The target is acyl carrier protein from Pseudomonadota: MDTTIDRLRLLLAKDYALDPAALALDAPLDSLGIDSLALAELMFTIEDEFEVAIPGDPVPLRTVGDVVDYIDALVAAKQAGGAVGGVDAARAASNP

The starting design is a 63-residue minibinder: PSTAAQVAALAPRGARRGSEEIYAMANWLRFLFREAGSPYADEVDRTVDEVLREYRRLMARLQ

Predicted structure:
């Protein structure tokens, strides 16, 4: 029942002391005080939380919605390519 | 702790999942600091290189 944004909000509220009301999809991550180190930590917390592998080919993430979309693409790629362990589908889904 | 120490503290998380994960963590750290225009981007590059060197050294010793 939990959506990606709901799970991300809980993660950010608990682990990063962020106000859940400020976590709109269009909120820029830097406006929330999430710097480059915090975002890197978040990506690897996301691996644990969503049980996905973060690809080694980074993409720009500017807003909360960008992170949500990225997580959704990784989850979808895991389900679609689970037998072959393909993270390439997540990259393709986020554009050439 | 300095920015370099904080970056180095992340390496065990990547190493827990294997060599591909530590390289992914390295790539994300380099990218995110440069994308933000951080004044620490060069320090992060150096720290990541040191972490990867140490990781490779440890893996070689397991043989």
């Amino acid at each position: 029942m939990d959506t990606t944004i709901d799970r991300l909000r809980l993660l950010l509220a608990k682990d990063y002391a962020l106000d859940p009301a400020a976590l709109a999809l269009d909120a820029p991550l830097d406006s929330l005080g999430i710097d480059s180190l915090a975002l890197a930590e978040l990506m690897f917390t996301i691996e644990d939380e969503f049980e996905v592998a973060i690809p080694g080919d980074p993409v720009p993430l500017r807003t909360v919605g960008d992170v949500v979309d990225y997580i959704d693409a990784l989850v979808a790629a895991k389900q679609a390519g689970g037998a072959v362990g393909g993270v390439d589908a997540a990259r393709a889904a986020s554009n050439p | 702790p300095s920015t370099a120490a904080q970056v180095a503290a992340l390496a065990p998380r990547g190493a827990r999942r294997g060599s591909e994960e530590i390289y992914a963590m390295a790539n994300w750290l380099r990218f995110l600091f440069r994308e933000a225009g951080s004044p620490y981007a060069d320090e992060v590059d150096r720290t990541v290189d040191e972490v990867l060197r140490e990781y490779r050294r440890l893996m070689a010793r397991l043989q």

The site combines a helical stretch of the target, from Ser36 to Asp48, with a loop from Ile54 to Leu61 and the nearby Tyr70. The binder's first helix runs past target Leu37 and the acidic Glu41, Glu47 and Asp48, while its second helix covers the mostly nonpolar surface between the helical stretch and the loop. All structures and binding outcomes here are computed, and none comes from an experiment.

## Trial 1: R16A

The R16A variant is predicted to engage the target about as strongly as the starting design. Binder Arg16, in the first helix, has no lasting contact with the target, and neither does alanine. Its positive charge seems dispensable here despite the acidic site. The starting design stays.

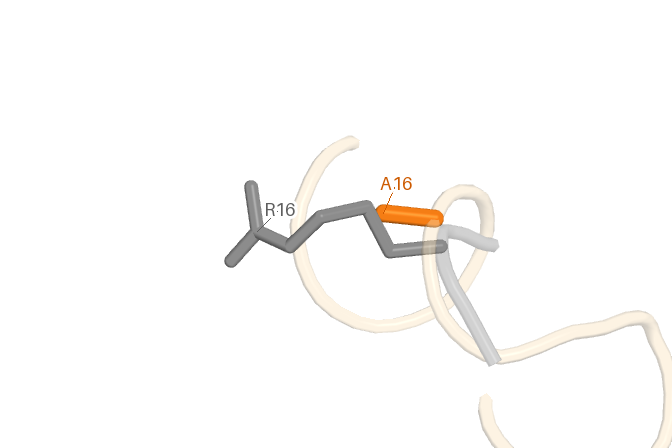
Close-up of R16A, with the old side chain gray and the new one orange; target residues, blue when shown, are too distant to be drawn. Here and below, any dashes link polar atoms that lie close in one sampled model; only those that persist from model to model count as bonds in the text.

## Trial 2: A11L

With A11L on the binder, predicted binding goes up. Position 11 in the first helix makes no steady target contact as either residue, but its neighbor Leu10 gains packing against target Ala40. The benefit may be indirect, through a small shift in how the helix sits. A11L is carried forward.

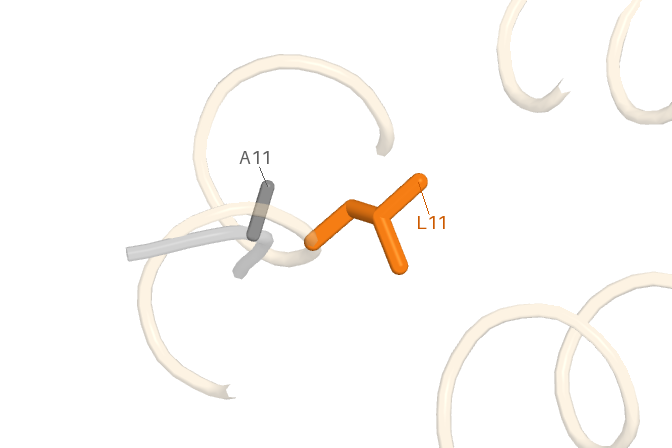
Close-up of A11L, with no target residue near enough to draw.

## Trial 3: L10Q/L11Y

Here's the deal with L10Q/L11Y: it is predicted to bind far worse than the best design so far. Binder Leu10 rests on target Ala40 and Glu41 beforehand, while Leu11 has no steady partner. The variant cannot be placed reliably on the target. Swapping a nonpolar contact for a polar amide is a plausible cause, but the bulky tyrosine could also contribute. Both leucines stay.

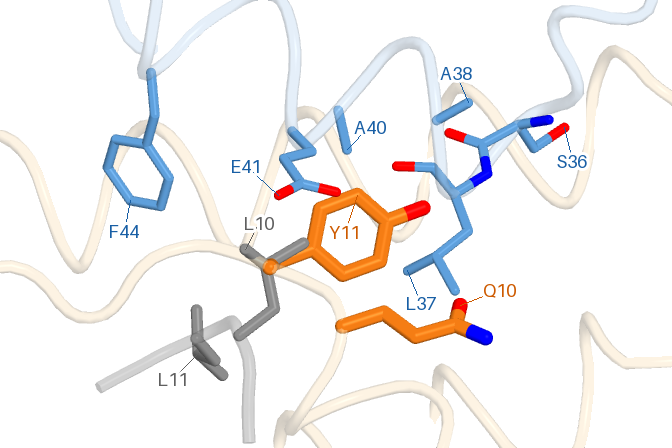
L10Q/L11Y laid onto the earlier design's pose, with target residues including Leu37, Ala40, Glu41 and Phe44.

## Trial 4: A9D/Q63N

Introduced into the binder, A9D/Q63N leaves the predicted affinity about where it was. Position 9 is in the first helix and position 63 is the chain's last residue, and neither holds a target contact before or after. That probably explains why an added negative charge is tolerated against an acidic site. Neither mutation is kept.

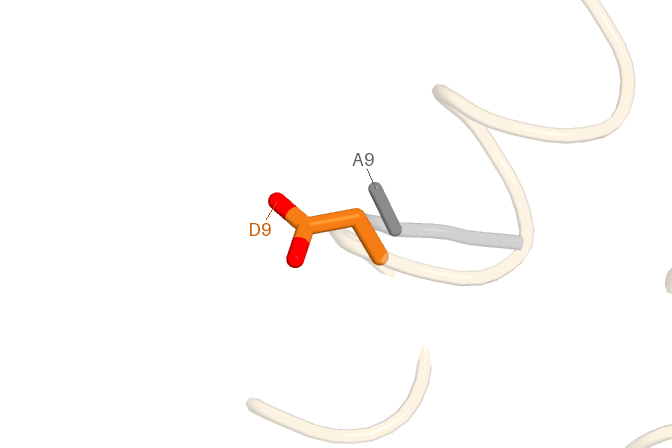
Close-up of A9D, with no target residue within drawing distance.

## Trial 5: W28I

The modelled interface for W28I is far worse than that of the best design so far. Binder Trp28, in the second helix, nestles against target Met43, Ile54, Pro58, Leu61 and Tyr70 and hydrogen-bonds to the backbone of Pro55. With isoleucine, no convincing bound arrangement emerges.

Isoleucine is hydrophobic too, but it has neither the broad indole ring nor its NH donor. The pocket seems to need that size, that hydrogen bond or both, so Trp28 stays.

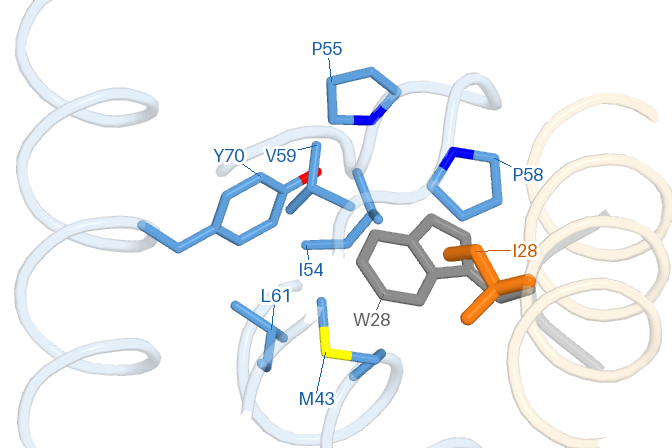
W28I superimposed on the earlier design's pose, among target Met43, Ile54, Pro55, Pro58, Val59, Leu61 and Tyr70.

## Trial 6: L29A/F31V

The L29A/F31V variant is expected to engage the target much less strongly than the best design so far. In the binder's second helix, Leu29 covers target Ala40 and Phe31 lies across Pro58, Val59 and Pro60. With both shortened, the binder's placement becomes uncertain. Lost nonpolar surface is the likely reason, although the cost cannot be divided between the two. The pair is dropped.

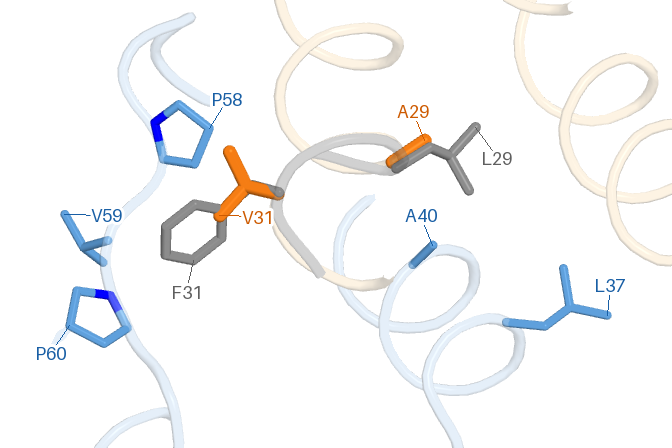
Close-up of L29A/F31V with target Leu37, Ala40, Pro58, Val59 and Pro60.

## Trial 7: F31E

F31E on the binder sends predicted binding sharply down. Phe31's contact with target Pro58, Val59 and Pro60 gives way to a complex with no dependable geometry. Aromatic rings pack well against prolines, whereas glutamate would have to shed water there with no positive partner to compensate. This single mutation shows that position 31 matters in its own right, and phenylalanine stays.

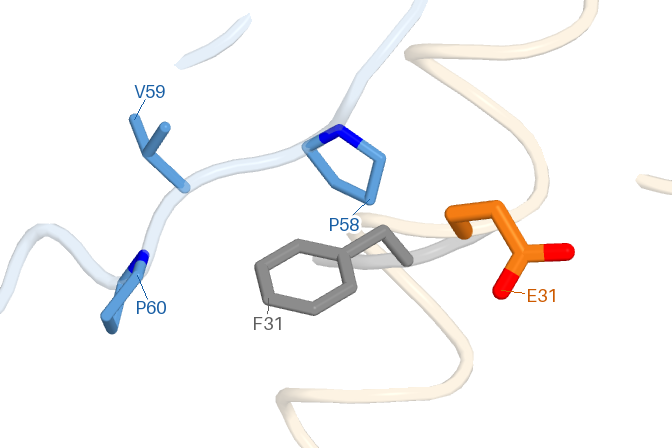
Close-up of F31E beside target Pro58, Val59 and Pro60.

## Trial 8: R17H

As for R17H, it is predicted to bind about as well as the best design so far. Binder Arg17, in the first helix, forms salt bridges with target Glu47 and Asp48, while histidine only grazes Glu47. However, binder Arg16 now picks up a salt bridge to Asp48. The neighbor may be covering for the lost charge, so the tie need not mean that Arg17 is idle. The mutation is not kept.

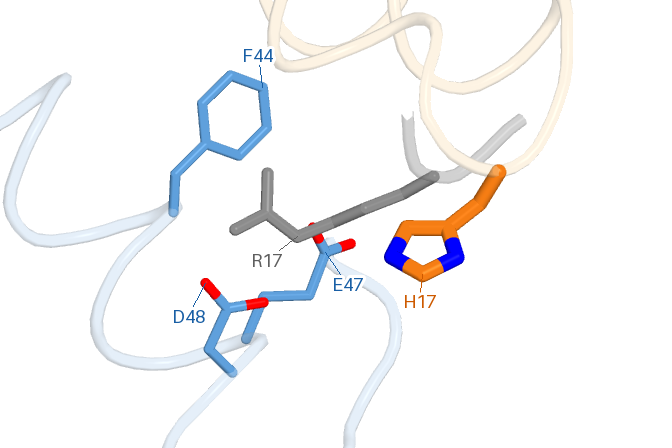
Close-up of R17H with target Phe44, Glu47 and Asp48.

## Trial 9: R13N/N27I

Introducing R13N/N27I severely compromises the predicted affinity. In the best design so far, binder Arg13 pairs with target Glu41 (its partner in the starting design is Asp48). Binder Asn27, in the second helix, hydrogen-bonds to the backbone of target Gly56 and touches Pro58.

The variant has no well-defined binding mode. Asparagine lacks arginine's reach and charge, and isoleucine's side chain cannot hydrogen-bond, so either change could be responsible. Neither is adopted.

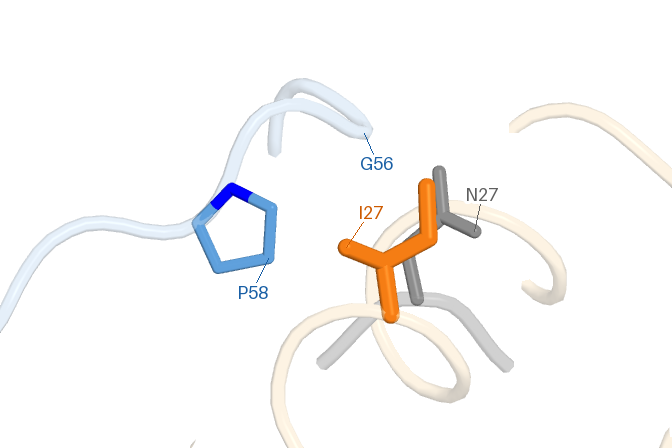
N27I, with the variant laid onto the earlier design's pose, next to target Gly56 and Pro58.

## Trial 10: R13I/R17M

For R13I/R17M, the computed interface is much poorer than that of the best design so far. The two binder arginines supply salt bridges to target Glu41, Glu47 and Asp48, and with nonpolar replacements there is no trustworthy docked position. Since histidine is tolerated at 17, the trouble may lie in changing Arg13 or in removing both charges together. Both arginines stay.

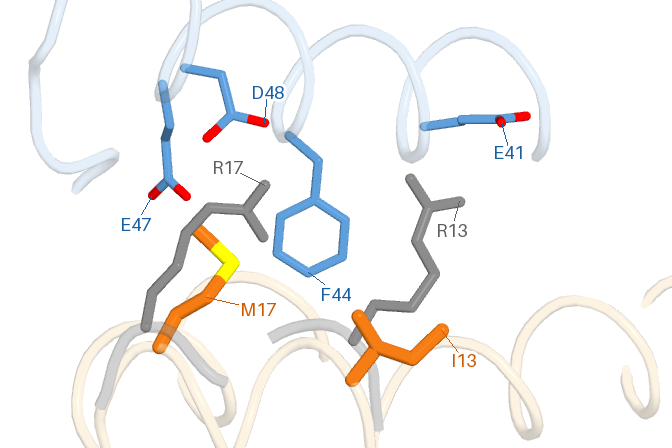
R13I/R17M overlaid on the earlier design's pose, with target Glu41, Phe44, Glu47 and Asp48.

## Trial 11: G14A

The G14A variant is predicted to engage the target more strongly than the best design so far. Binder Gly14 has no steady contact, whereas alanine's methyl group reaches target Phe44. Binder Arg17 also gains packing on Phe44, and Trp28 on target Val59, though Leu10 loses its contact with Ala40.

The methyl probably fills a small gap beside the aromatic ring, and alanine may also steady the first helix better than flexible glycine. G14A joins A11L.

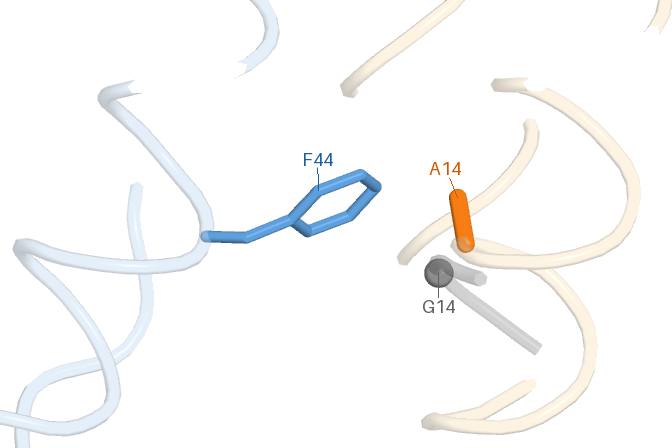
Close-up of G14A with target Phe44.

## Trial 12: E21Q

Put E21Q on the binder and predicted binding rises. Glu21, in the binder's second helix, sits close to target Glu47, bringing like charges together. Glutamine is similar in size but neutral, and only brushes target Ala53. With so little new contact, relief of repulsion is the likeliest explanation. E21Q is carried forward.

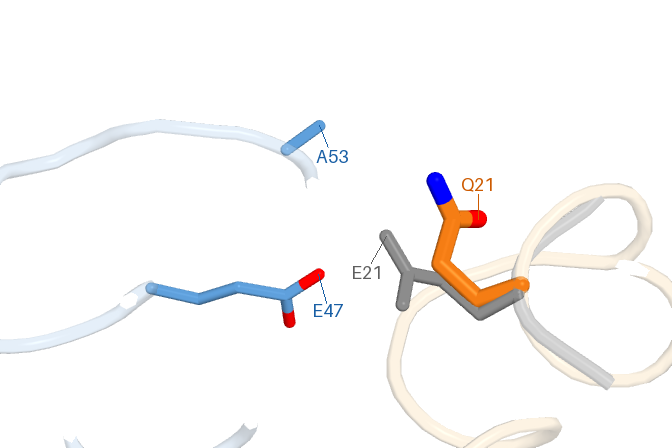
Close-up of E21Q with target Glu47 and Ala53.

## Trial 13: P12L/R16A

The story with P12L/R16A is that it is modelled to bind better than the best design so far. Neither first-helix position has a steady target contact before or after, so the contacts don't explain the gain. Replacing a proline could make the helix more regular, and R16A alone makes little difference in trial 1. That was a different background, though, and P12L is not tested alone. Both mutations are kept.

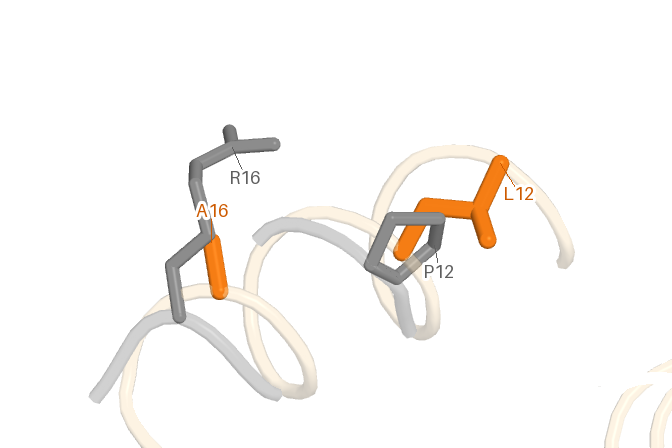
Close-up of P12L/R16A, with no target residue close enough to appear.

## Trial 14: Q6S/F31M

Built into the binder, Q6S/F31M lowers the predicted affinity. Ser6 still touches target Leu37, as Gln6 does, and Met31 still lies on Pro58, Val59 and Pro60, but binder Trp28 loses its contact with Val59. Flexible methionine may support the loop less well than a flat ring, although the shorter serine could share the blame. The pair is discarded.

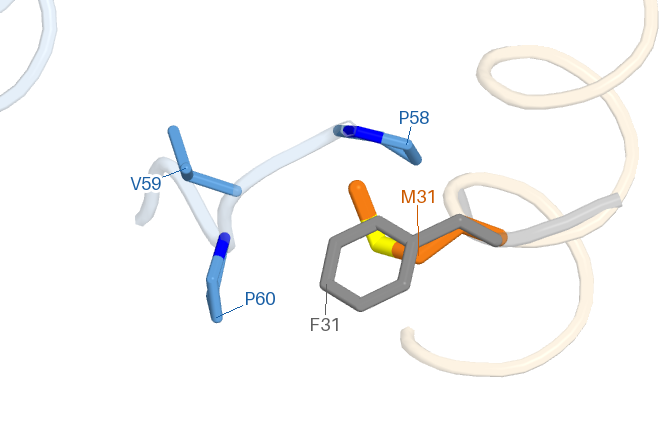
Close-up of F31M against target Pro58, Val59 and Pro60.

## Trial 15: R17W

The predicted interface for R17W is far worse than that of the best design so far. Binder Arg17 lies against target Phe44 and bridges to Glu47 and Asp48, while tryptophan holds no steady contact. Binder Leu10 also loses Phe44, and Trp28 loses Val59.

Why the contrast with R17H? Tryptophan is much bulkier, and position 16 is now alanine, so it can no longer supply a substitute salt bridge. Either could account for the difference. Arg17 stays.

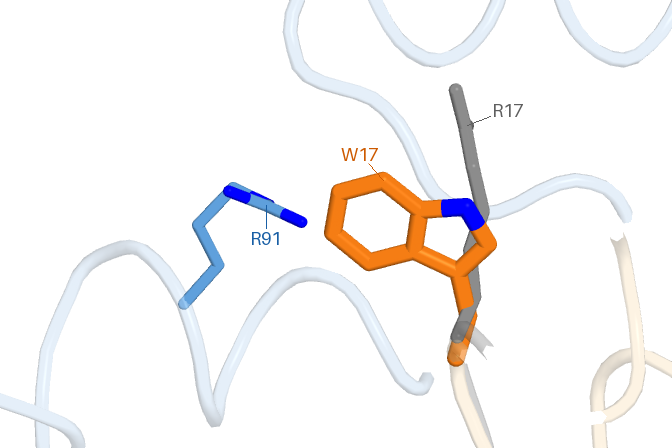
R17W, with the old binder laid onto the new pose and target Arg91 drawn.

## Trial 16: R13Q/F33M

The R13Q/F33M variant is expected to engage the target less strongly than the best design so far. Binder Gln13 keeps arginine's packing on target Phe44 but loses the salt bridge to Glu41. In the second helix, Met33 retains Phe33's contacts with target Ser36 and Leu37, while Trp28 loses Val59. The missing charge pair is a reasonable suspect, but its effect is not separated from that of F33M. Neither mutation is kept.

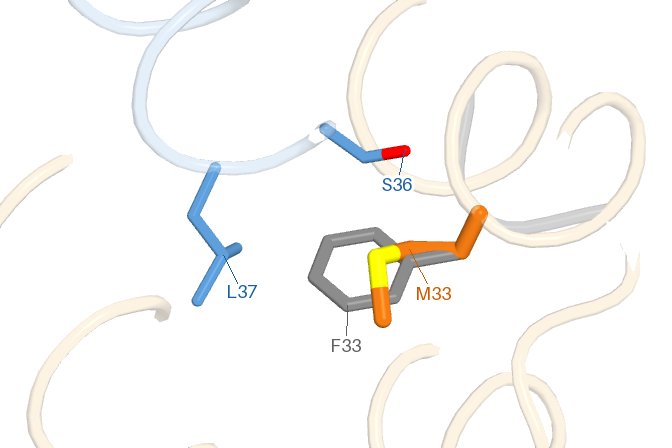
Close-up of F33M with target Ser36 and Leu37.

## The final design and what the target wants

The overall best design carries A11L/P12L/G14A/R16A/E21Q: PSTAAQVAALLLRAAARGSEQIYAMANWLRFLFREAGSPYADEVDRTVDEVLREYRRLMARLQ

It is predicted to bind far better than the starting design, and its interface is modelled with confidence.

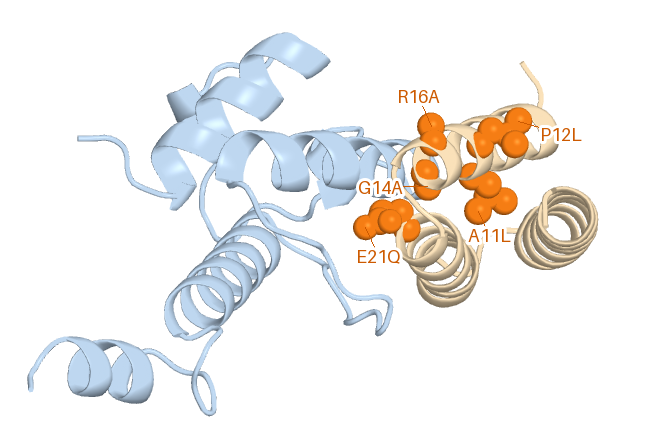
The whole final complex, with the target pale blue, the binder pale orange and the side chains that differ from the start as orange spheres.

The predictions favor an aromatic core on the binder's second helix: Trp28 between target Met43 and the loop, hydrogen-bonded to Pro55, and Phe31 over Pro58 to Pro60. Around them, nonpolar Met25, Leu29, Leu32 and Phe33 cover the target's helical face from Ser36 to Phe44, and Asn27 bonds to the backbone of target Gly56. The individual worth of these surrounding residues is not isolated.

On the first helix, the favored pattern is Leu10 and a small Ala14 against target Phe44, with Arg13 and Arg17 meeting Glu41, Glu47 and Asp48. Binder position 21 does better neutral than acidic. Positions without direct contact count too, as Leu11 and the Leu12/Ala16 pair both improve predicted binding.

The predictions argue against replacing Trp28 with a smaller aliphatic residue, putting a negative charge on the proline-rich loop or beside target Glu47, trimming the nonpolar contacts, and removing the interface arginines without another positive charge to take over.